Designing a minibinder against the arginine repressor

The target is the arginine repressor from Pseudomonadota.

Target sequence: MANNPEDASQDANNLLAALSDILRNGQASTQQEICQELANQGFKINQSKISRLLHKLAAIKVKNSQGQIGYRLPGELAPPPTQAPLAHLIIKIAANENLVVIQTSPGSASLIARMLDFQDSQSEILATLAGDDTIFVAPKSVKRIHATFQEVKKLLASIK

Starting binder: HHHHSREERRRKRREYERLIARFDDRMDRFLDYAFRNRGSPGFNEMLQLLSEIAYYLGQMKYAAEDDDDEDYELAEREMEKTMKKMEEVMARQ

Modelled complex:
């Protein structure tokens, strides 16, 4: 019976690829469904490992336009596999004429707002207010709201 | 699929809300501690743990909304492990 490191490494790569395919196809809404599908494909895996792999892939549980909740990979390129940077908790940044609004994963707004408040370069930000999944950013001047928007994006991109 | 009454399902959802609120309170206390101690050598480790806690807290909240007990319990277990690590780091400061 062959038991060498190359076979174990190939099995791990096959598992990650299979998981990624399941997430891209949008077929699974729960970790149990993901685990069952991987088992049906012949992988020996438990739910604790799936949870850690989903975190490593920065997969998020989201609600689609039909109200169905499921796991999705981020819309951008996958982040490095060894970390879940704070950027993955940010869903959307937008602005109107008066405010910059940051949408976050539920429960993450306070963490993100505190990181934003502690950055040294806050020349265009007057104040922030965080709820559970939303941060409102007040600009120093609504006439410079675009500058505030770009500053927020720059600061959030620099959090590592 | 089980034969829980509508009243039993509503009671269960209220219980989830209470449990999640306790996790929100613990998260708030962890955030307060970490940012008061941002100059300590353990700060970056605490940020990593807080990011992980926040991720699983979000998964718990969605699972509760979706009435997905298994995803909720899995996220809760992983979050509790991470919160325990956070408490250990805090004790070393």

All structures and changes in binding described here are computed predictions, not measurements.

Round 1. The starting binder is the first template. What happens when it receives the swaps D32Y, A54S and Y55S?

Result: The set is predicted to be severely damaging, and no reliable complex emerges. Binder D32 had formed a salt bridge with target R114, A54 had rested on target S108, and Y55 had packed against target H55, A59 and L89. Losing both a charge pair and an aromatic ring could explain the drop.

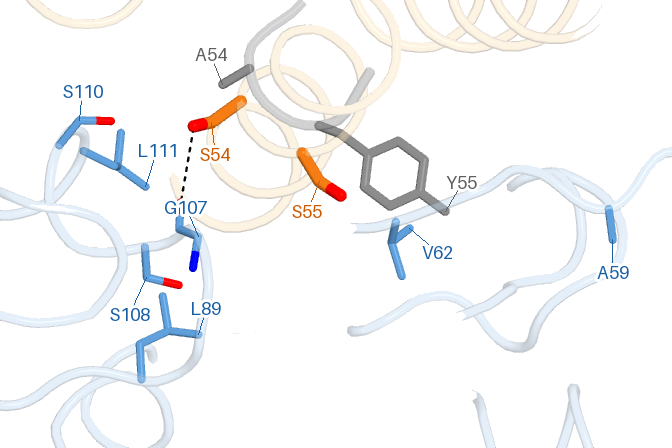
Y55S and A54S with target residues including A59, L89 and S108; in close-ups, old side chains are gray, new ones orange and target residues blue. Each close-up shows one of several predicted models, with close polar atoms joined by dashes; only those that persist from model to model count as bonds in the text.

Round 2. How does the starting binder fare with L31I, Y55F and E70D?

Result: It ranks better and becomes the new template. In a shifted pose, I31 on helix 1 keeps contact with target L111 and R114. F55 on helix 2 gives up tyrosine's hydrogen bond to the target A59 backbone and settles against target I60 and H88, where a nonpolar ring may fit better. D70 has no lasting contact. Binder A54 and L57 also gain packing on target L89 and G107, respectively.

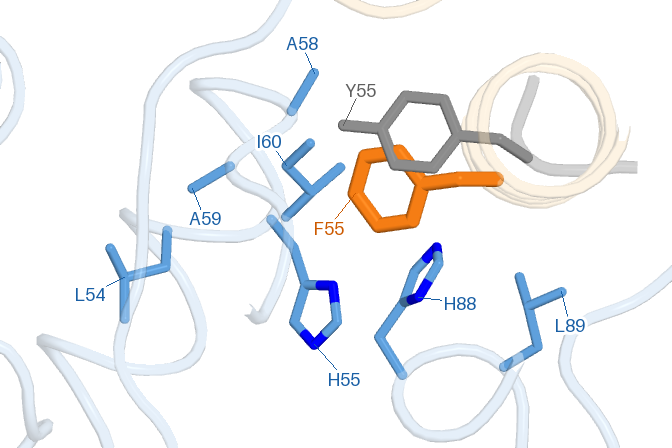
Y55F with target residues including A59, I60, H88 and L89.

Round 3. What do D28E, R36K and S51I do to this template?

Result: They are predicted to be neutral and are not kept. The pose shifts, and the longer E28 hydrogen-bonds to target S110, while position 36 stays out of contact. I51 trades serine's hydrogen bond to the target P85 backbone for glancing contacts with nonpolar residues, including target L86 and M115. Gains and losses may cancel.

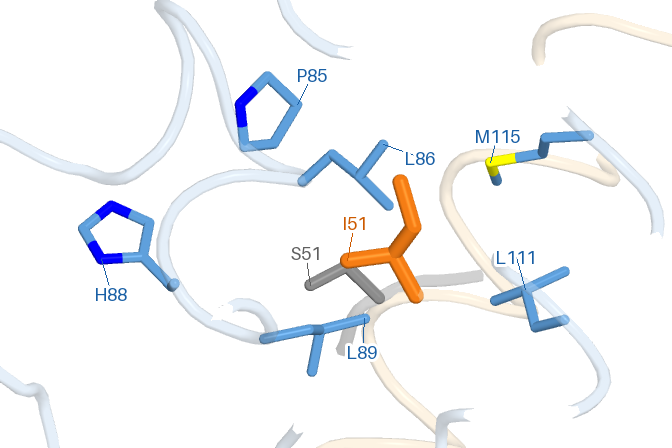
S51I with target residues including P85, L86, L89 and M115.

Round 4. What follows from I31V, K61E and L74F?

Result: The variant ranks far worse, with no dependable pose. Binder K61 had lain across target P106 and G107 and paired with target D132, so glutamate would put like charges together. Valine also shortens the side chain facing target L111 and R114, whereas L74 had no stable contact to lose.

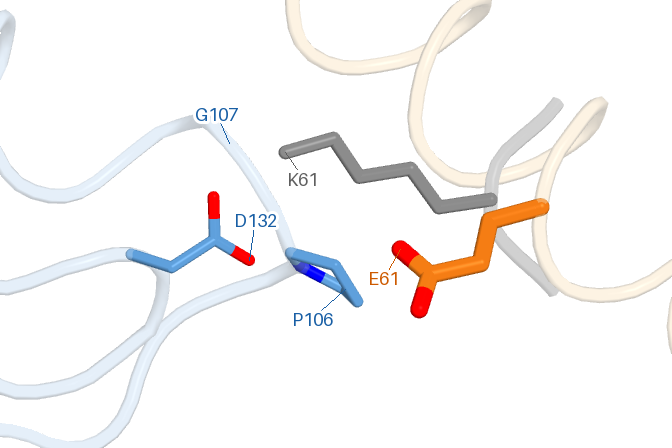
K61E, overlaid on the earlier pose, with target P106, G107 and D132.

Round 5. How do F35Y, N44D and Q59L compare with the template?

Result: They underperform by a wide margin in silico. On helix 1, Y35 keeps phenylalanine's contacts with target R114 and F118 but loses target M115, perhaps because a hydroxyl suits this greasy patch poorly. Position 44 still only grazes target K160. L59 gains packing on target I60, and other new contacts appear, yet these do not rescue the design.

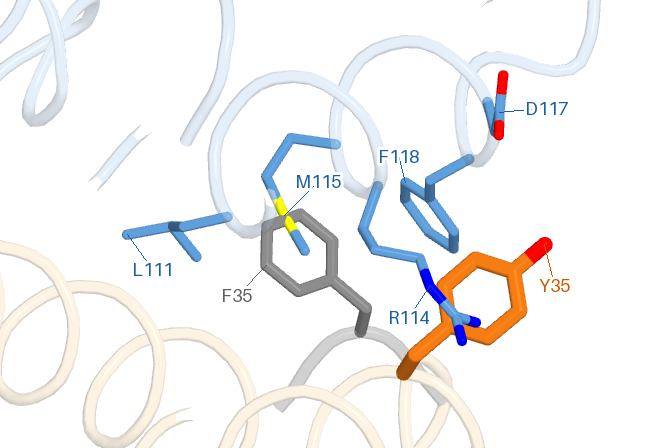
F35Y with target residues including R114, M115 and F118.

Round 6. What is the effect of F35W, A54Y and K61S?

Result: The combination is predicted to be deleterious. W35 retains the partners of F35, and Y54 extends to target G107 and L111, but S61 cannot pair with target D132. The pose shifts, separating binder F55 from target I60 and breaking the backbone hydrogen bond between binder G58 and target P106. The added bulk may displace helix 2.

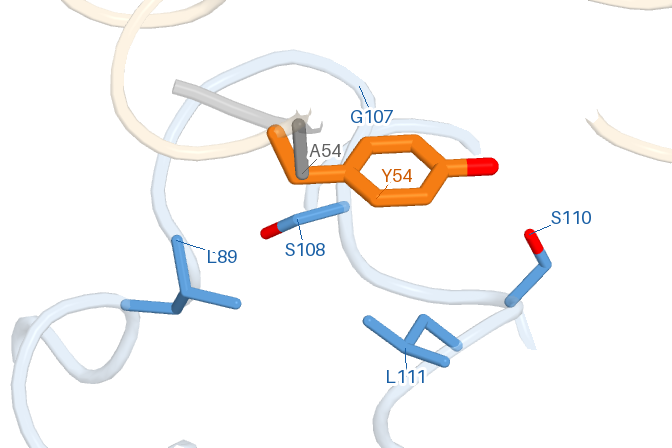
A54Y with target L89, G107, S108, S110 and L111.

Round 7. How does the template respond to E52Q, G58I and Y62E?

Result: It ranks much worse, and its placement becomes uncertain. Binder G58 had come close enough to target P106 for a backbone hydrogen bond, and a branched side chain may obstruct that approach. Y62E removes a ring that packed on the same proline. E52 had no persistent partner.

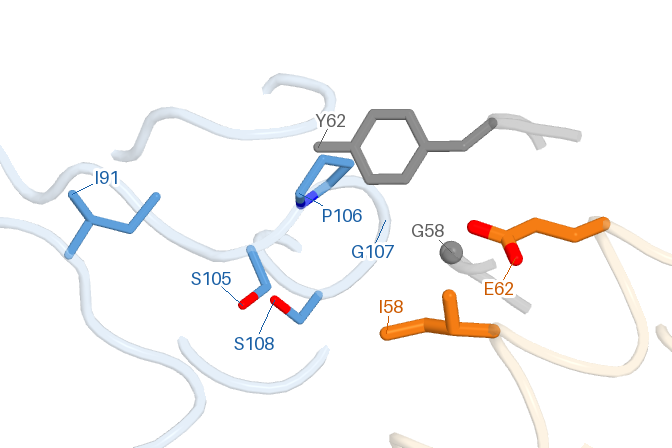
G58I and Y62E with target residues including S105, P106 and G107.

Round 8. What about F55P, G58M and D68Q?

Result: These swaps are predicted to be highly damaging, leaving no credible pose. Proline removes the ring that met target I60 and H88 and may distort helix 2, since it cannot donate a backbone hydrogen bond. Methionine puts bulk at position 58 beside target P106. Binder D68, in a loop, had no steady contact.

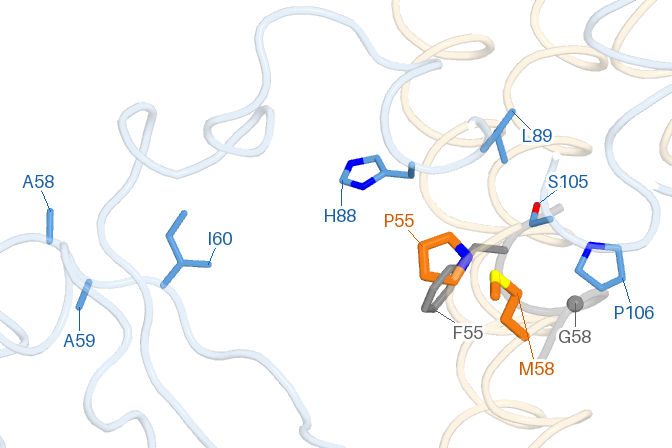
F55P and G58M with target residues including I60, H88 and P106.

Round 9. Where do F55S, K61E and Y62V leave the design?

Result: It underperforms badly in silico and cannot be placed reliably. All three sites lie on helix 2. Serine is too small to replace the ring against target I60 and H88, glutamate reverses the charge facing target D132, and valine offers target P106 less surface. Any of these could contribute.

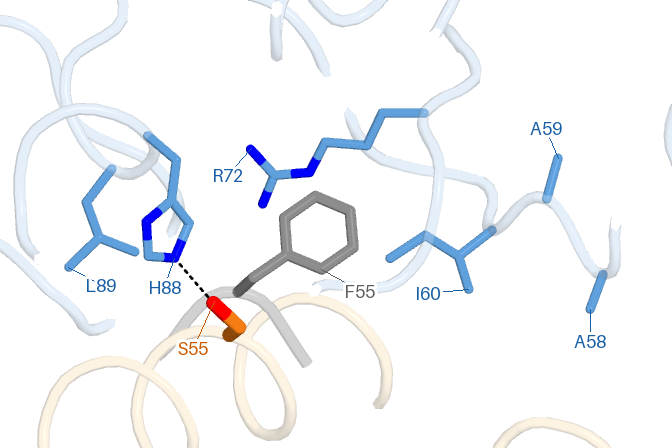
F55S with target residues including I60, H88 and L89.

Round 10. What comes of L57T, K61Q and L74M?

Result: The variant ranks far worse. T57 only brushes the target loop where leucine packed on G107, and position 74 remains out of contact. Q61 still rests on target P106 but loses target G107 and the salt bridge to D132. Together with the serine and glutamate variants, this suggests that the positive charge at 61 matters, though it is never changed alone.

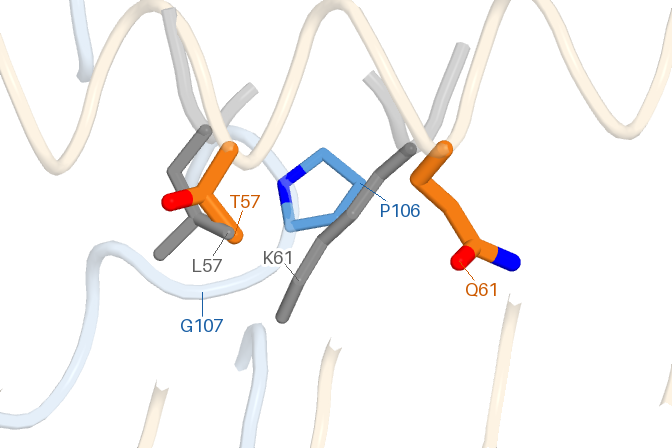
K61Q and L57T, with the old binder overlaid on the new pose, beside target P106 and G107.

Round 11. How do D32Q, L50V and F55Q perform?

Result: They are predicted to be strongly deleterious, with no trustworthy complex. Q32 lacks the charge that paired with target R114, V50 has less reach toward target L111, and Q55 puts a polar amide where a ring met target I60 and H88. The pattern is consistent with a preference for an aromatic residue at 55.

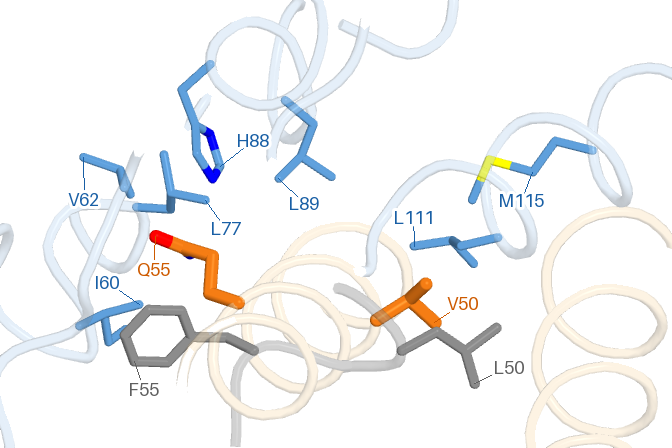
F55Q and L50V with target residues including I60, H88 and L111.

Round 12. What happens with R10E, F23D and M86F?

Result: The design ranks worse. None of these binder positions holds a steady target contact before or after, although binder L57 loses its packing on target G107. The contacts do not really explain the outcome. Replacing nonpolar F23 with a charge might disturb the binder's own fold.

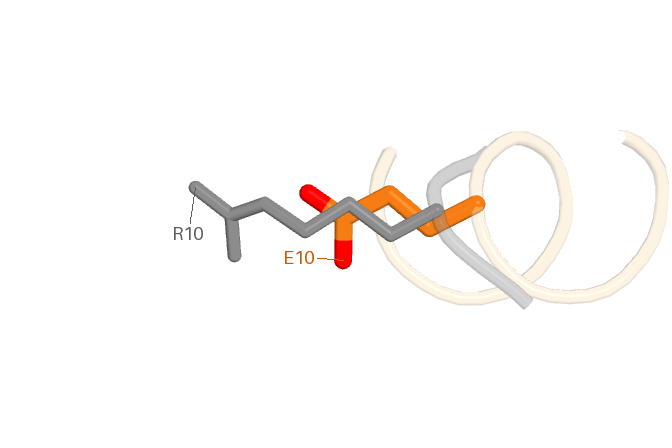
R10E, with the old binder overlaid on the new pose and no target residue near enough to draw.

Round 13. What is the outcome of Q48P, S51I and Y62L?

Result: They are predicted to be tolerated, without a gain, so the template stays. P48 loses glutamine's faint contacts, while I51 packs on target L86 and M115. L62 keeps target P106 and adds target K61, V62, K63 and I69. The shifted pose loses the backbone hydrogen bond from binder G58, so the new packing may simply compensate.

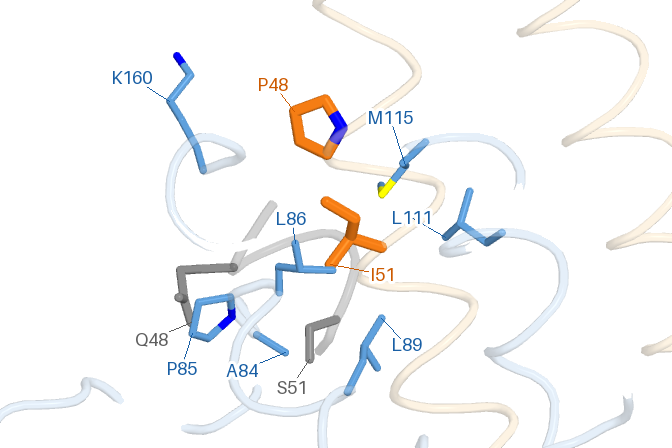
S51I and Q48P with target residues including P85, L86 and M115.

Round 14. How does the template fare with M27Y, L50D and Y62F?

Result: It ranks far worse, and no convincing pose is found. Binder M27 and L50 had both packed on target L111, which would now face a bulky ring and a charge that is costly to bury. These seem likelier causes than Y62F beside target P106, since leucine was tolerated at 62.

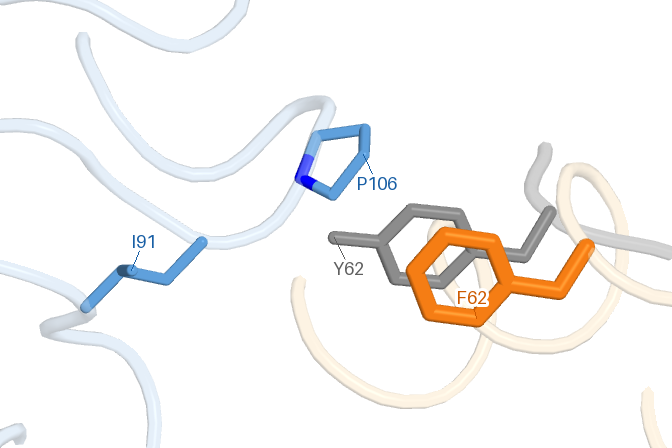
Y62F, overlaid on the earlier pose, with target I91 and P106.

Round 15. What do D24Q, E52K and L57I bring?

Result: The variant outperforms the template in silico and replaces it. On helix 1, D24 had sat near target D132, a like charge. Neutral Q24 removes that pairing, packs on target G107 and hydrogen-bonds to its backbone, a plausible source of the gain. K52 has no steady partner, and I57 only skims target P106. Binder F55 also gains target L89, and binder D66 forms a salt bridge with target K61.

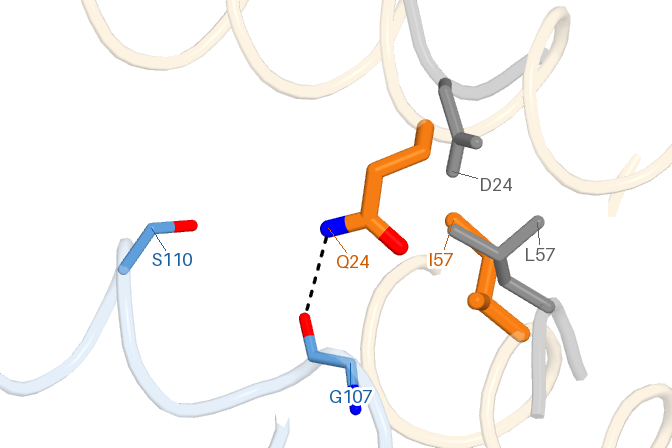
D24Q and L57I with target G107 and S110.

Round 16. How does this template respond to Q48N, L50I and I57V?

Result: The swaps are predicted to be deleterious and are dropped. Binder Q48 had packed on target P80 and hydrogen-bonded to its backbone, which the shorter asparagine apparently cannot reach. I50 still meets target L111, and V57 remains marginal. Binder S51 loses its hydrogen bonds to target P85 and H88, and binder A54 leaves target S108, suggesting that helix 2 sits less snugly.

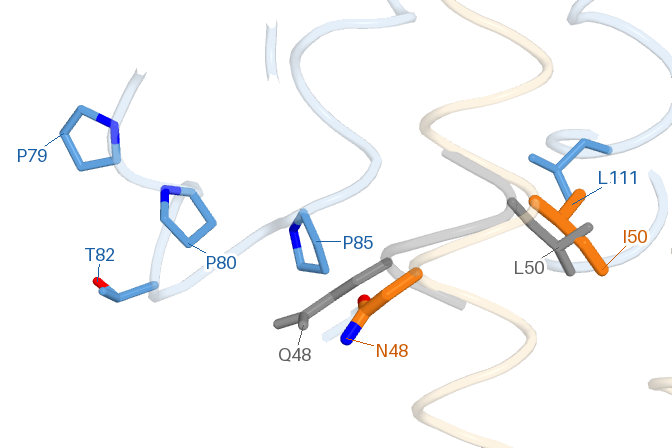
Q48N and L50I with target residues including P80, P85 and L111.

The best design is the round 15 template, which ranks far better than the start and has a confidently predicted interface. It carries L31I, Y55F and E70D from round 2, plus D24Q, E52K and L57I.

Final binder: HHHHSREERRRKRREYERLIARFQDRMDRFIDYAFRNRGSPGFNEMLQLLSKIAFYIGQMKYAAEDDDDDDYELAEREMEKTMKKMEEVMARQ

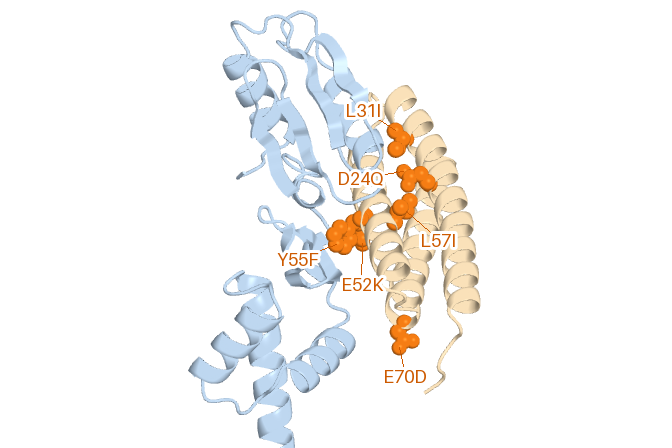
The whole final complex, with the target pale blue, the binder pale orange and side chains that differ from the start as orange spheres.

Because swaps always came in groups, preferences at individual positions are inferences. The predictions favor nonpolar binder residues over the target helix bearing L111, M115 and F118: I31, F35, L47 and L50, with acidic D32 alongside to pair with target R114. On binder helix 2, they favor phenylalanine at 55 against target I60, V62, L77, H88 and L89, with small A54 and G58 allowing a close approach to target S108 and P106.

Around target G107 and D132, the predictions favor neutral glutamine at binder position 24 and lysine at 61. Binder Q48 and S51 supply hydrogen bonds to the target backbone, while acidic D66 and D71 pair with target K61. There is some latitude for isoleucine at 51 and for leucine in place of tyrosine at 62.

The predictions argue against small or polar replacements for the ring at 55, bulk at 54 or 58, a charge at 50, and loss of the charges at 32 and 61. Additional contacts alone do not ensure better predicted binding.